# Designing a minibinder for a Leptospira SH3 type 3 domain protein

The target is the SH3 type 3 domain protein from Leptospira interrogans.

Target sequence: MFVSLSLNCSIKDNVVSYAIVRGDAVNVRSDSNLASKKIRIVKKGELLTLIKRSEHKESIEGFNNYWYKYKSEAGEEGWVYGSFLTLYQNIHPNAELFINKFKSTVSNLFPLVKKIFQ

Starting binder sequence: LPKKKTGRFIIRDENGNPLKKDYSGLEFDVESLDLGFGPKRSVAILVLRRVDTGKLVEVIYEMLYDDDYEVVETIVTIRPMSEEAFRRSLQ

Predicted complex (target, then binder):
């Protein structure tokens, strides 16, 4: 019992969540709603580090999903509608180490891969 | 001083041999990236499309943990992938 609580509670104080973009070209917005400004585009296969979820779902074209805020390595932020994302939440305590090592390995082996990490 | 949390690190081809192909001069687009996280293992499956030929390469990155979540081994497998196999993986 304490193993699941203490192991995950301590490490989860800074839970890191990730998303992978599913759509070909997905709008990034300035706020967690469809009326907000489009500020950039992310492409399928891009890995986003999520920092926030919207309080409310929004119904868009038959979907009813939350908005998710990401932060890039350069510190850029923006909101993406959840229907365009595959989400990885409440994940393993070593997720940050894994992601950082994966990024480094790919960059070394494939230095000319078009942008994959935001 | 404790060692880095990387464990044994292996890069291999589809046959389990050390990787000999050099991808450093080739341009790729990302076709997909899937992640899996478990208590004993994390995996990333990256599919790349070579810009000049259109051919697919699959990169399977696996990190294995012991009971204390310390990294025991990291295995990277890089292999060609057919269009049919990729299409099937999307379903």
């Amino acid at each position: 019992m304490f193993v699941s609580l203490s192991l995950n509670c301590s490490i989860k104080d800074n839970v890191v969540s990730y998303a992978i973009v599913r759509g070909d070209a997905v709008n990034v917005r300035s706020d967690s709603n469809l009326a907000s400004k489009k500020i950039r585009i992310v492409k399928k296969g891009e890995l986003l580090t999520l920092i926030k979820r919207s309080e409310h779902k929004e119904s868009i074209e038959g979907f009813n999903n939350y908005w998710y805020k990401y932060k890039s390595e350069a510190g850029e932020e923006g909101w993406v509608y959840g229907s365009f994302l595959t989400l990885y939440q409440n994940i393993h305590p070593n997720a940050e180490l894994f992601i950082n090592k994966f990024k480094s390995t790919v960059s070394n082996l494939f230095p000319l891969v078009k942008k994959i990490f935001q | 001083l404790p060692k880095k949390k990387t464990g044994r690190f292996i890069i291999r081809d589809e046959n389990g041999n050390p990787l000999k192909k050099d991808y450093s001069g080739l341009e790729f687009d990302v076709e997909s990236l899937d992640l899996g996280f478990g208590p004993k293992r994390s995996v990333a499956i990256l599919v790349l499309r070579r810009v000049d030929t259109g051919k697919l390469v699959e990169v399977i990155y696996e990190m294995l943990y012991d009971d204390d979540y310390e990294v025991v081994e990291t295995i990277v497998t890089i292999r060609p992938m057919s269009e049919e196999a990729f299409r099937r993986s999307l379903q």

All structures and binding changes described here are computed predictions, not experimental observations.

## The binder's second strand and the loop before it

The first variant changes E to Q at binder position 27, and predicted binding is stronger. In this loop, E27 only grazes the target's L112, whereas Q27 packs against it. A neutral amide plausibly sits more comfortably beside a leucine than a charged carboxylate does. Binder F28 loses its backbone hydrogen bond to L112, but the mutation is kept and this variant becomes the reference.

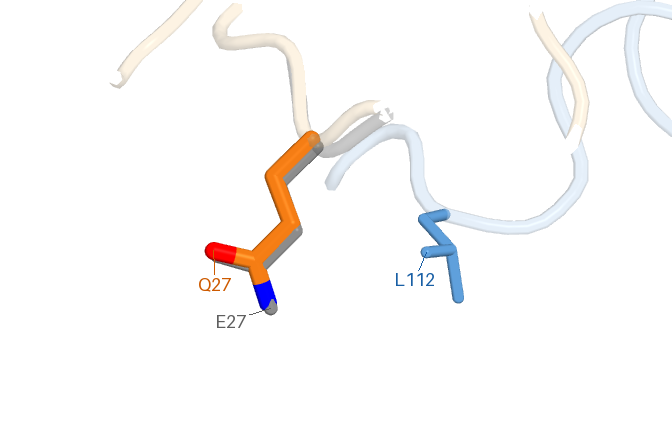
E to Q at position 27 beside target L112, with the old side chain in gray, the new one in orange and the target in blue. Each close-up shows one of several predicted models, with close polar atoms joined by dashes; the description keeps to bonds found in a majority of the models.

With F to Y at position 37, the design comes out behind the reference in the prediction. On the second strand, F37 packs against target Y88, I91, A95 and F98, while Y37 holds only A95 and F98. The added hydroxyl may fit poorly in this largely nonpolar site. Other contacts shift too, including the loss of a salt bridge from binder D29 to target K114.

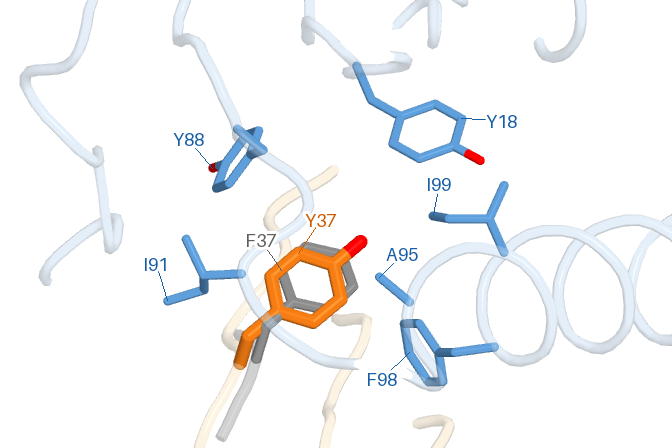
F to Y at position 37, with target Y88, I91, A95 and F98.

Changing E to H at position 31 is inferior by the score. E31, on the same strand, forms a salt bridge with target K44, which H31 hardly reaches. Histidine is mostly neutral, so the missing charge pair is the likely cost. The reference keeps E31.

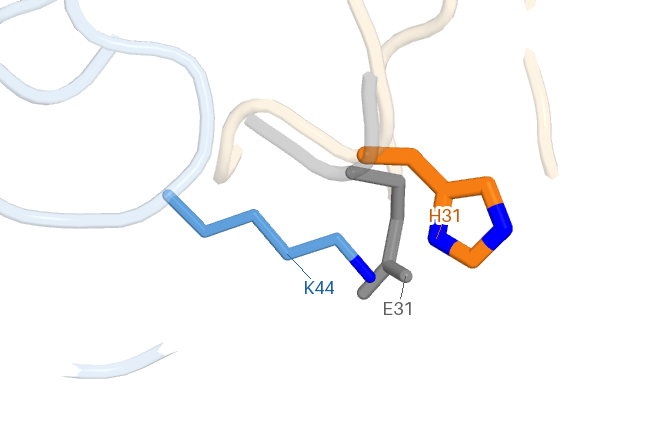
E to H at position 31, with target K44.

L to F at position 26 leaves predicted binding about the same. Both side chains merely brush target L112 from the loop, so the larger ring finds nothing more to grip. L26 stays.

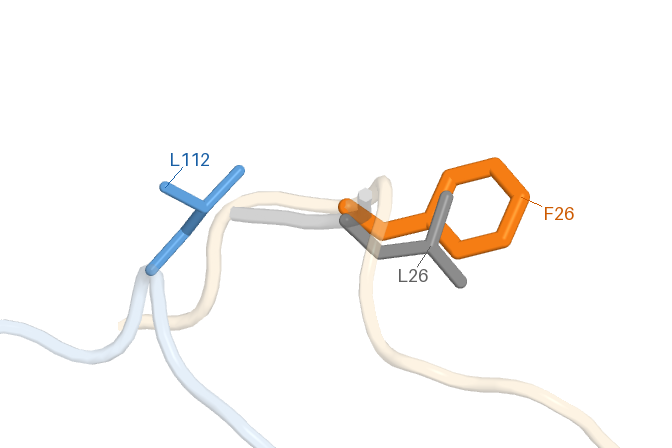
L to F at position 26, with target L112.

## Along the target's helices

For F to K at position 9, predicted binding is weaker. F9, on the binder's first strand, scarcely meets target T105. K9 makes a hydrogen bond to it, but binder I11 loses its packing on target L109. The new bond may not repay the loss of nonpolar packing, or the phenylalanine may help support the binder's own fold.

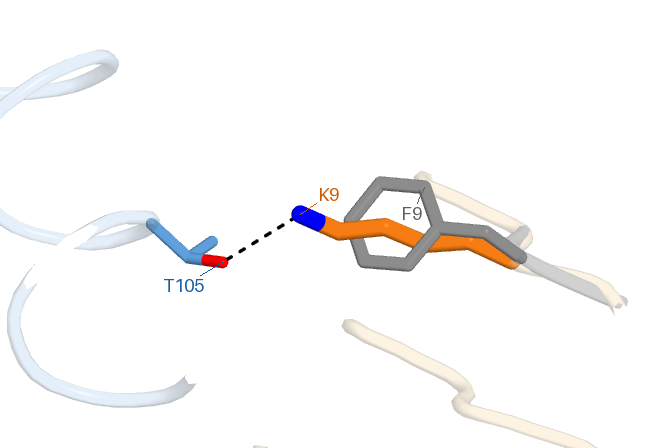
F to K at position 9, with target T105.

The variant with Y to G at position 69 is level with the reference by the score. From its loop, Y69 packs on target H92 and N94 and makes a backbone hydrogen bond to N94, whereas G69 has no lasting contact. Meanwhile binder Y65 gains packing on N94 and binder F37 on target I99, which may compensate. The mutation is not carried forward.

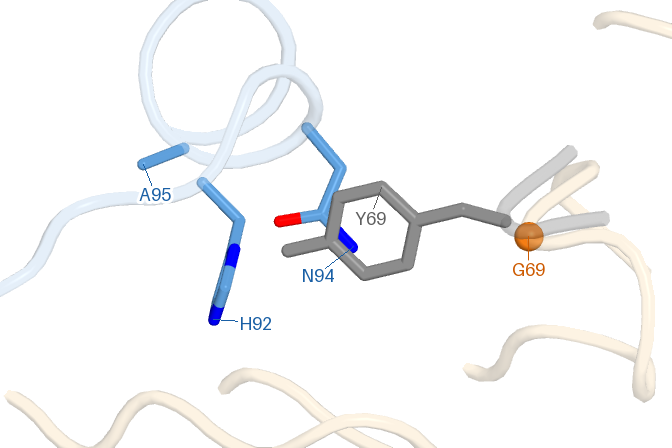
Y to G at position 69, with target H92, N94 and A95.

S to L at position 42 makes no clear difference in the prediction. On the third strand, S42 packs only on target F98, and leucine extends this to H92 and N94. However, binder F37 loses its hold on target I91 and A95. With further shifts nearby, the extra bulk seems to redistribute contacts without a net gain.

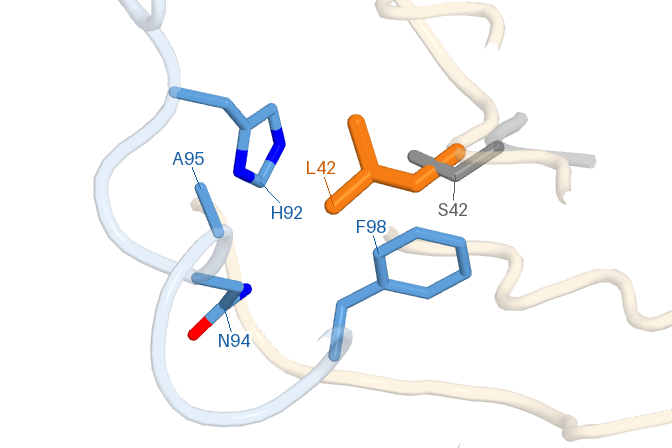
S to L at position 42, with target H92, N94, A95 and F98.

At the same site, S to N at position 42 comes out ahead in the prediction. N42 keeps the packing on target F98 and adds a hydrogen bond to target N94, which serine does not make and leucine's side chain cannot. That polar pairing is a likely reason for the gain, although binder Y65 also replaces Y69 in packing on N94, and binder A44 loses F98. This variant becomes the reference, carrying Q27 and N42.

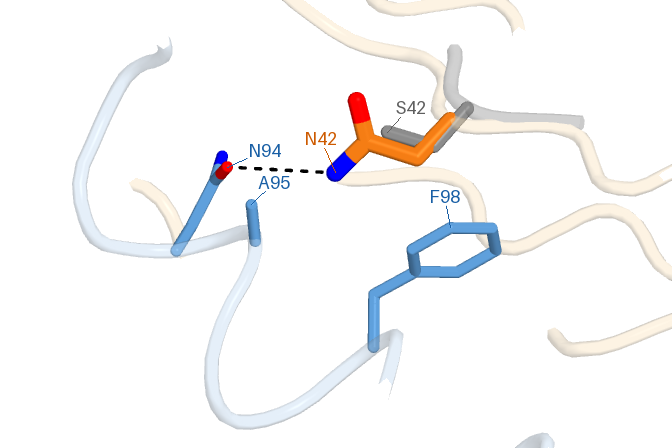
S to N at position 42, with target N94, A95 and F98.

After L to F at position 19, predicted binding is essentially unchanged. L19 lies in a loop at the very edge of target L109, and F19 makes no consistent contact at all. There seems to be little at stake here, and L19 remains.

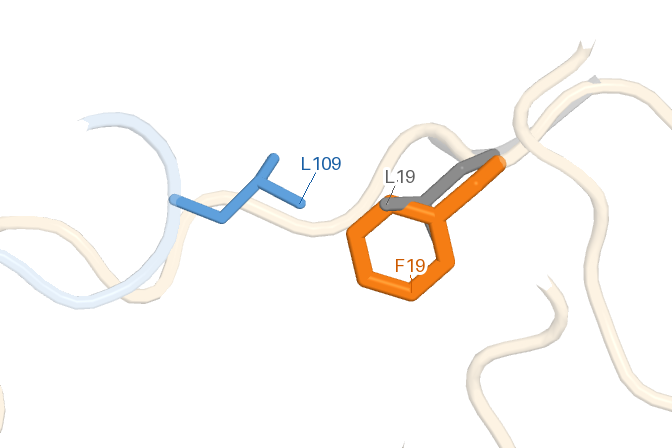
L to F at position 19, with target L109.

## Where the binder's sheet meets the target's strands and helices

L to H at position 35 falls far behind the reference in the prediction. L35, on the second strand, packs on target I20, L47 and Y88, and its backbone hydrogen bonds to Y88. H35 retains that bond and the I20 contact, but trades packing on L47 and Y88 for I99.

The disturbance spreads along the strand: binder L33 leaves target I20 and L47, and the salt bridge from binder E31 to target K44 breaks. A polar ring probably suits this greasy surface much less well than leucine does.

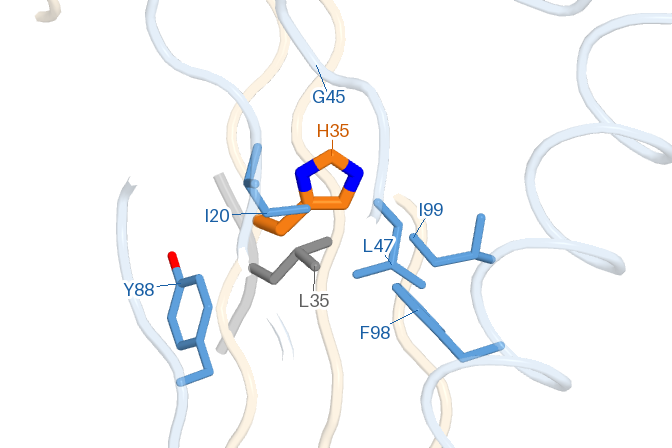
L to H at position 35, with target I20, L47, Y88 and I99.

With D replacing L at position 33, predicted binding is much weaker. L33 rests on target I20, L47 and F102. D33 gives up all of these and instead packs on target F117 and hydrogen bonds to its backbone. Binder E31 loses its salt bridge, binder L35 its backbone bond to target Y88, and binder F37 its packing on target Y18. Burying a carboxylate is costly, and the strand appears to shift to avoid it.

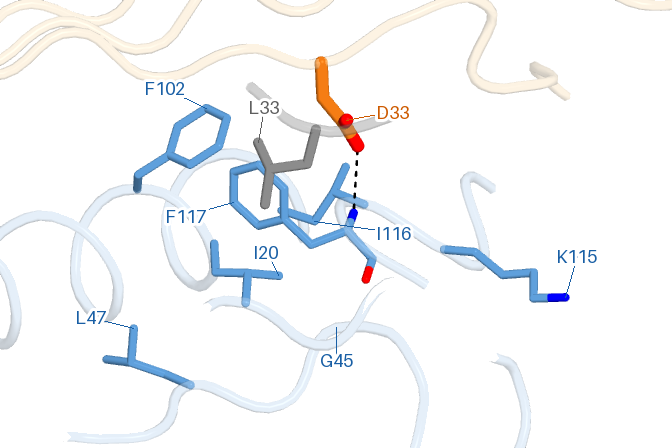
L to D at position 33, with target I20, L47, F102 and F117.

N to Y at position 42 is superior by the score. Like N42, Y42 hydrogen bonds to target N94 and packs on F98, but it also packs on N94 and A95. Elsewhere, binder L33 gains target G45, and binder Y65 lets go of N94.

Taken together, the variants at this position suggest that bulk alone, as in leucine, is not enough. The hydrogen bond seems to help, and a ring lying against the helix seems to add to it. Y42 joins Q27 in the new reference.

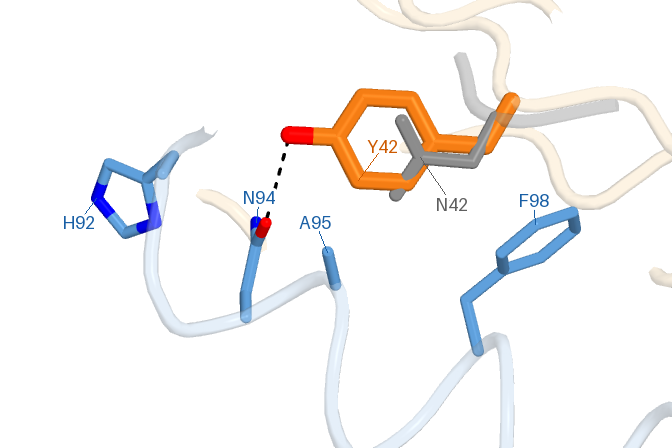
N to Y at position 42, with target N94, A95 and F98.

Changing D to M at position 34 gives a near tie in the prediction. Although it lies between binder L33 and L35, this residue only skims target Y88 in either form. Side chains alternate faces along a strand, so this one probably points away from the nonpolar patch. D34 is retained.

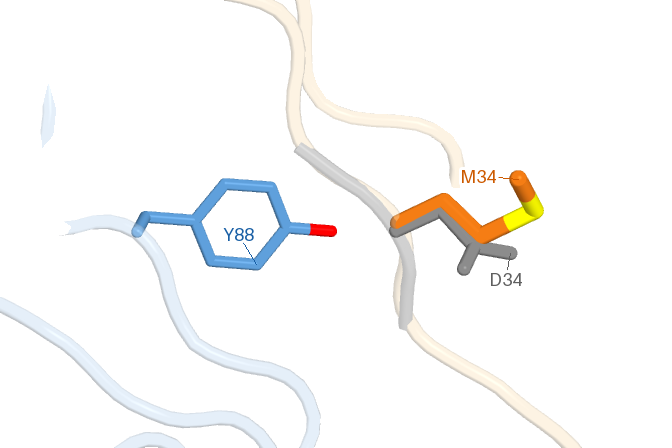
D to M at position 34, with target Y88.

## Around the target's nonpolar side chains

The score does not separate V to L at position 71 from the reference. V71, in a loop, has only a glancing contact with target L97, and the longer leucine settles on nothing. Binder Y69 also loses its packing on target H92, at no evident cost. V71 stays.

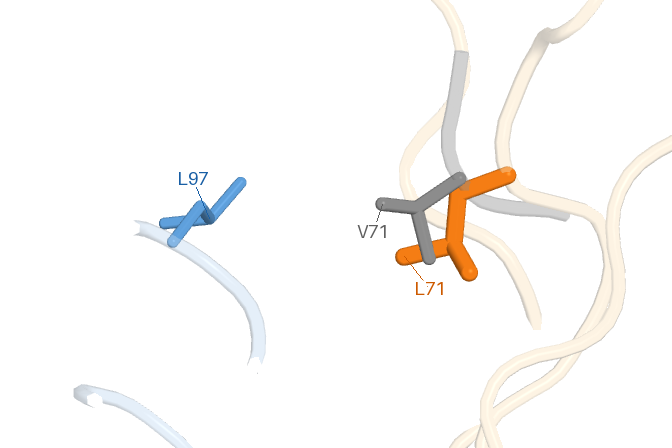
V to L at position 71, with target L97.

For I to L at position 78, predicted binding holds roughly steady. On the fifth strand, I78 packs on target F110, and L78 reaches both F110 and L109. Binder V76 gains target T105, while binder I11 loses L109. The two isomers appear to cover this patch about equally well, and the mutation is not adopted.

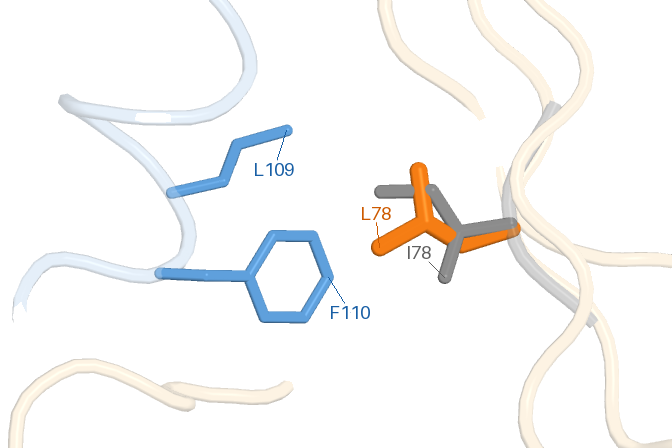
I to L at position 78, with target L109 and F110.

L to M at position 33 comes out about even in the prediction. In the reference, L33 packs on target I20, G45, L47 and F102. M33 keeps I20 and F102 and exchanges the others for I116. Set beside the aspartate variant, this suggests that the site needs a nonpolar side chain but tolerates some change of shape. The reference keeps L33.

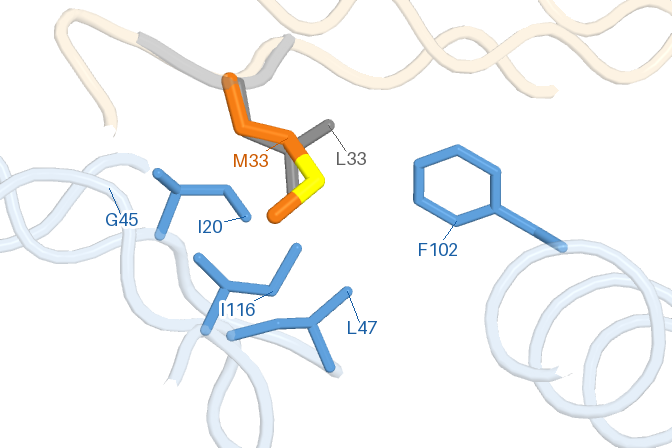
L to M at position 33, with target I20, G45, L47, F102 and I116.

## The complex as a whole

The best design is the variant that introduces Y42. It differs from the start by E to Q at position 27 and S to Y at position 42, the latter reached through N. Its predicted binding is far stronger than that of the starting design, and its interface is modelled with confidence.

Final binder sequence: LPKKKTGRFIIRDENGNPLKKDYSGLQFDVESLDLGFGPKRYVAILVLRRVDTGKLVEVIYEMLYDDDYEVVETIVTIRPMSEEAFRRSLQ

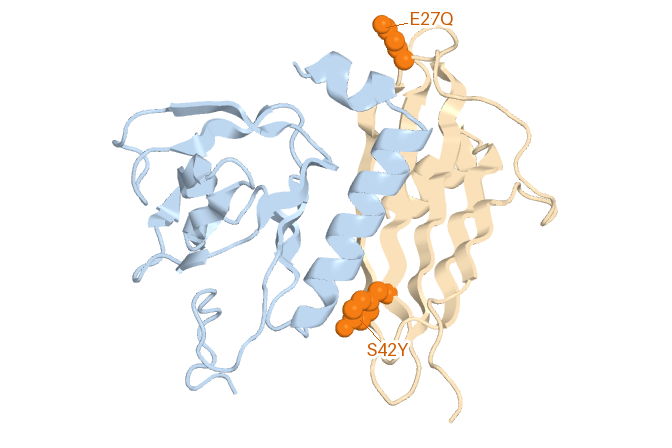
The final complex, with the target in pale blue, the binder in pale orange and the side chains that differ from the start as orange spheres.

## What this target wants from a binder

The predictions favor a nonpolar face on the binder's second strand. L33 and L35 cover target I20 and its neighbors, with the backbone of L35 bonded to target Y88, and F37 fits among target Y88, I91, A95 and F98. Methionine also serves at position 33. Binder L46 and Y61 pack on target F102, and F28, L48, V59 and I78 gather around target F110, though of these only position 78 is varied here.

Around this core, the predictions favor an acidic residue at binder position 31 facing target K44, and neutral glutamine over glutamate at position 27 beside target L112. At position 42 they favor a side chain that hydrogen bonds to target N94, with tyrosine the best of those tried.

The changes to avoid, by the same predictions, are above all aspartate at binder position 33 and histidine at 35, followed by tyrosine at 37, histidine at 31 and lysine at 9. The mutations tried at peripheral binder positions 19, 26, 34, 69 and 71 make little difference to predicted binding.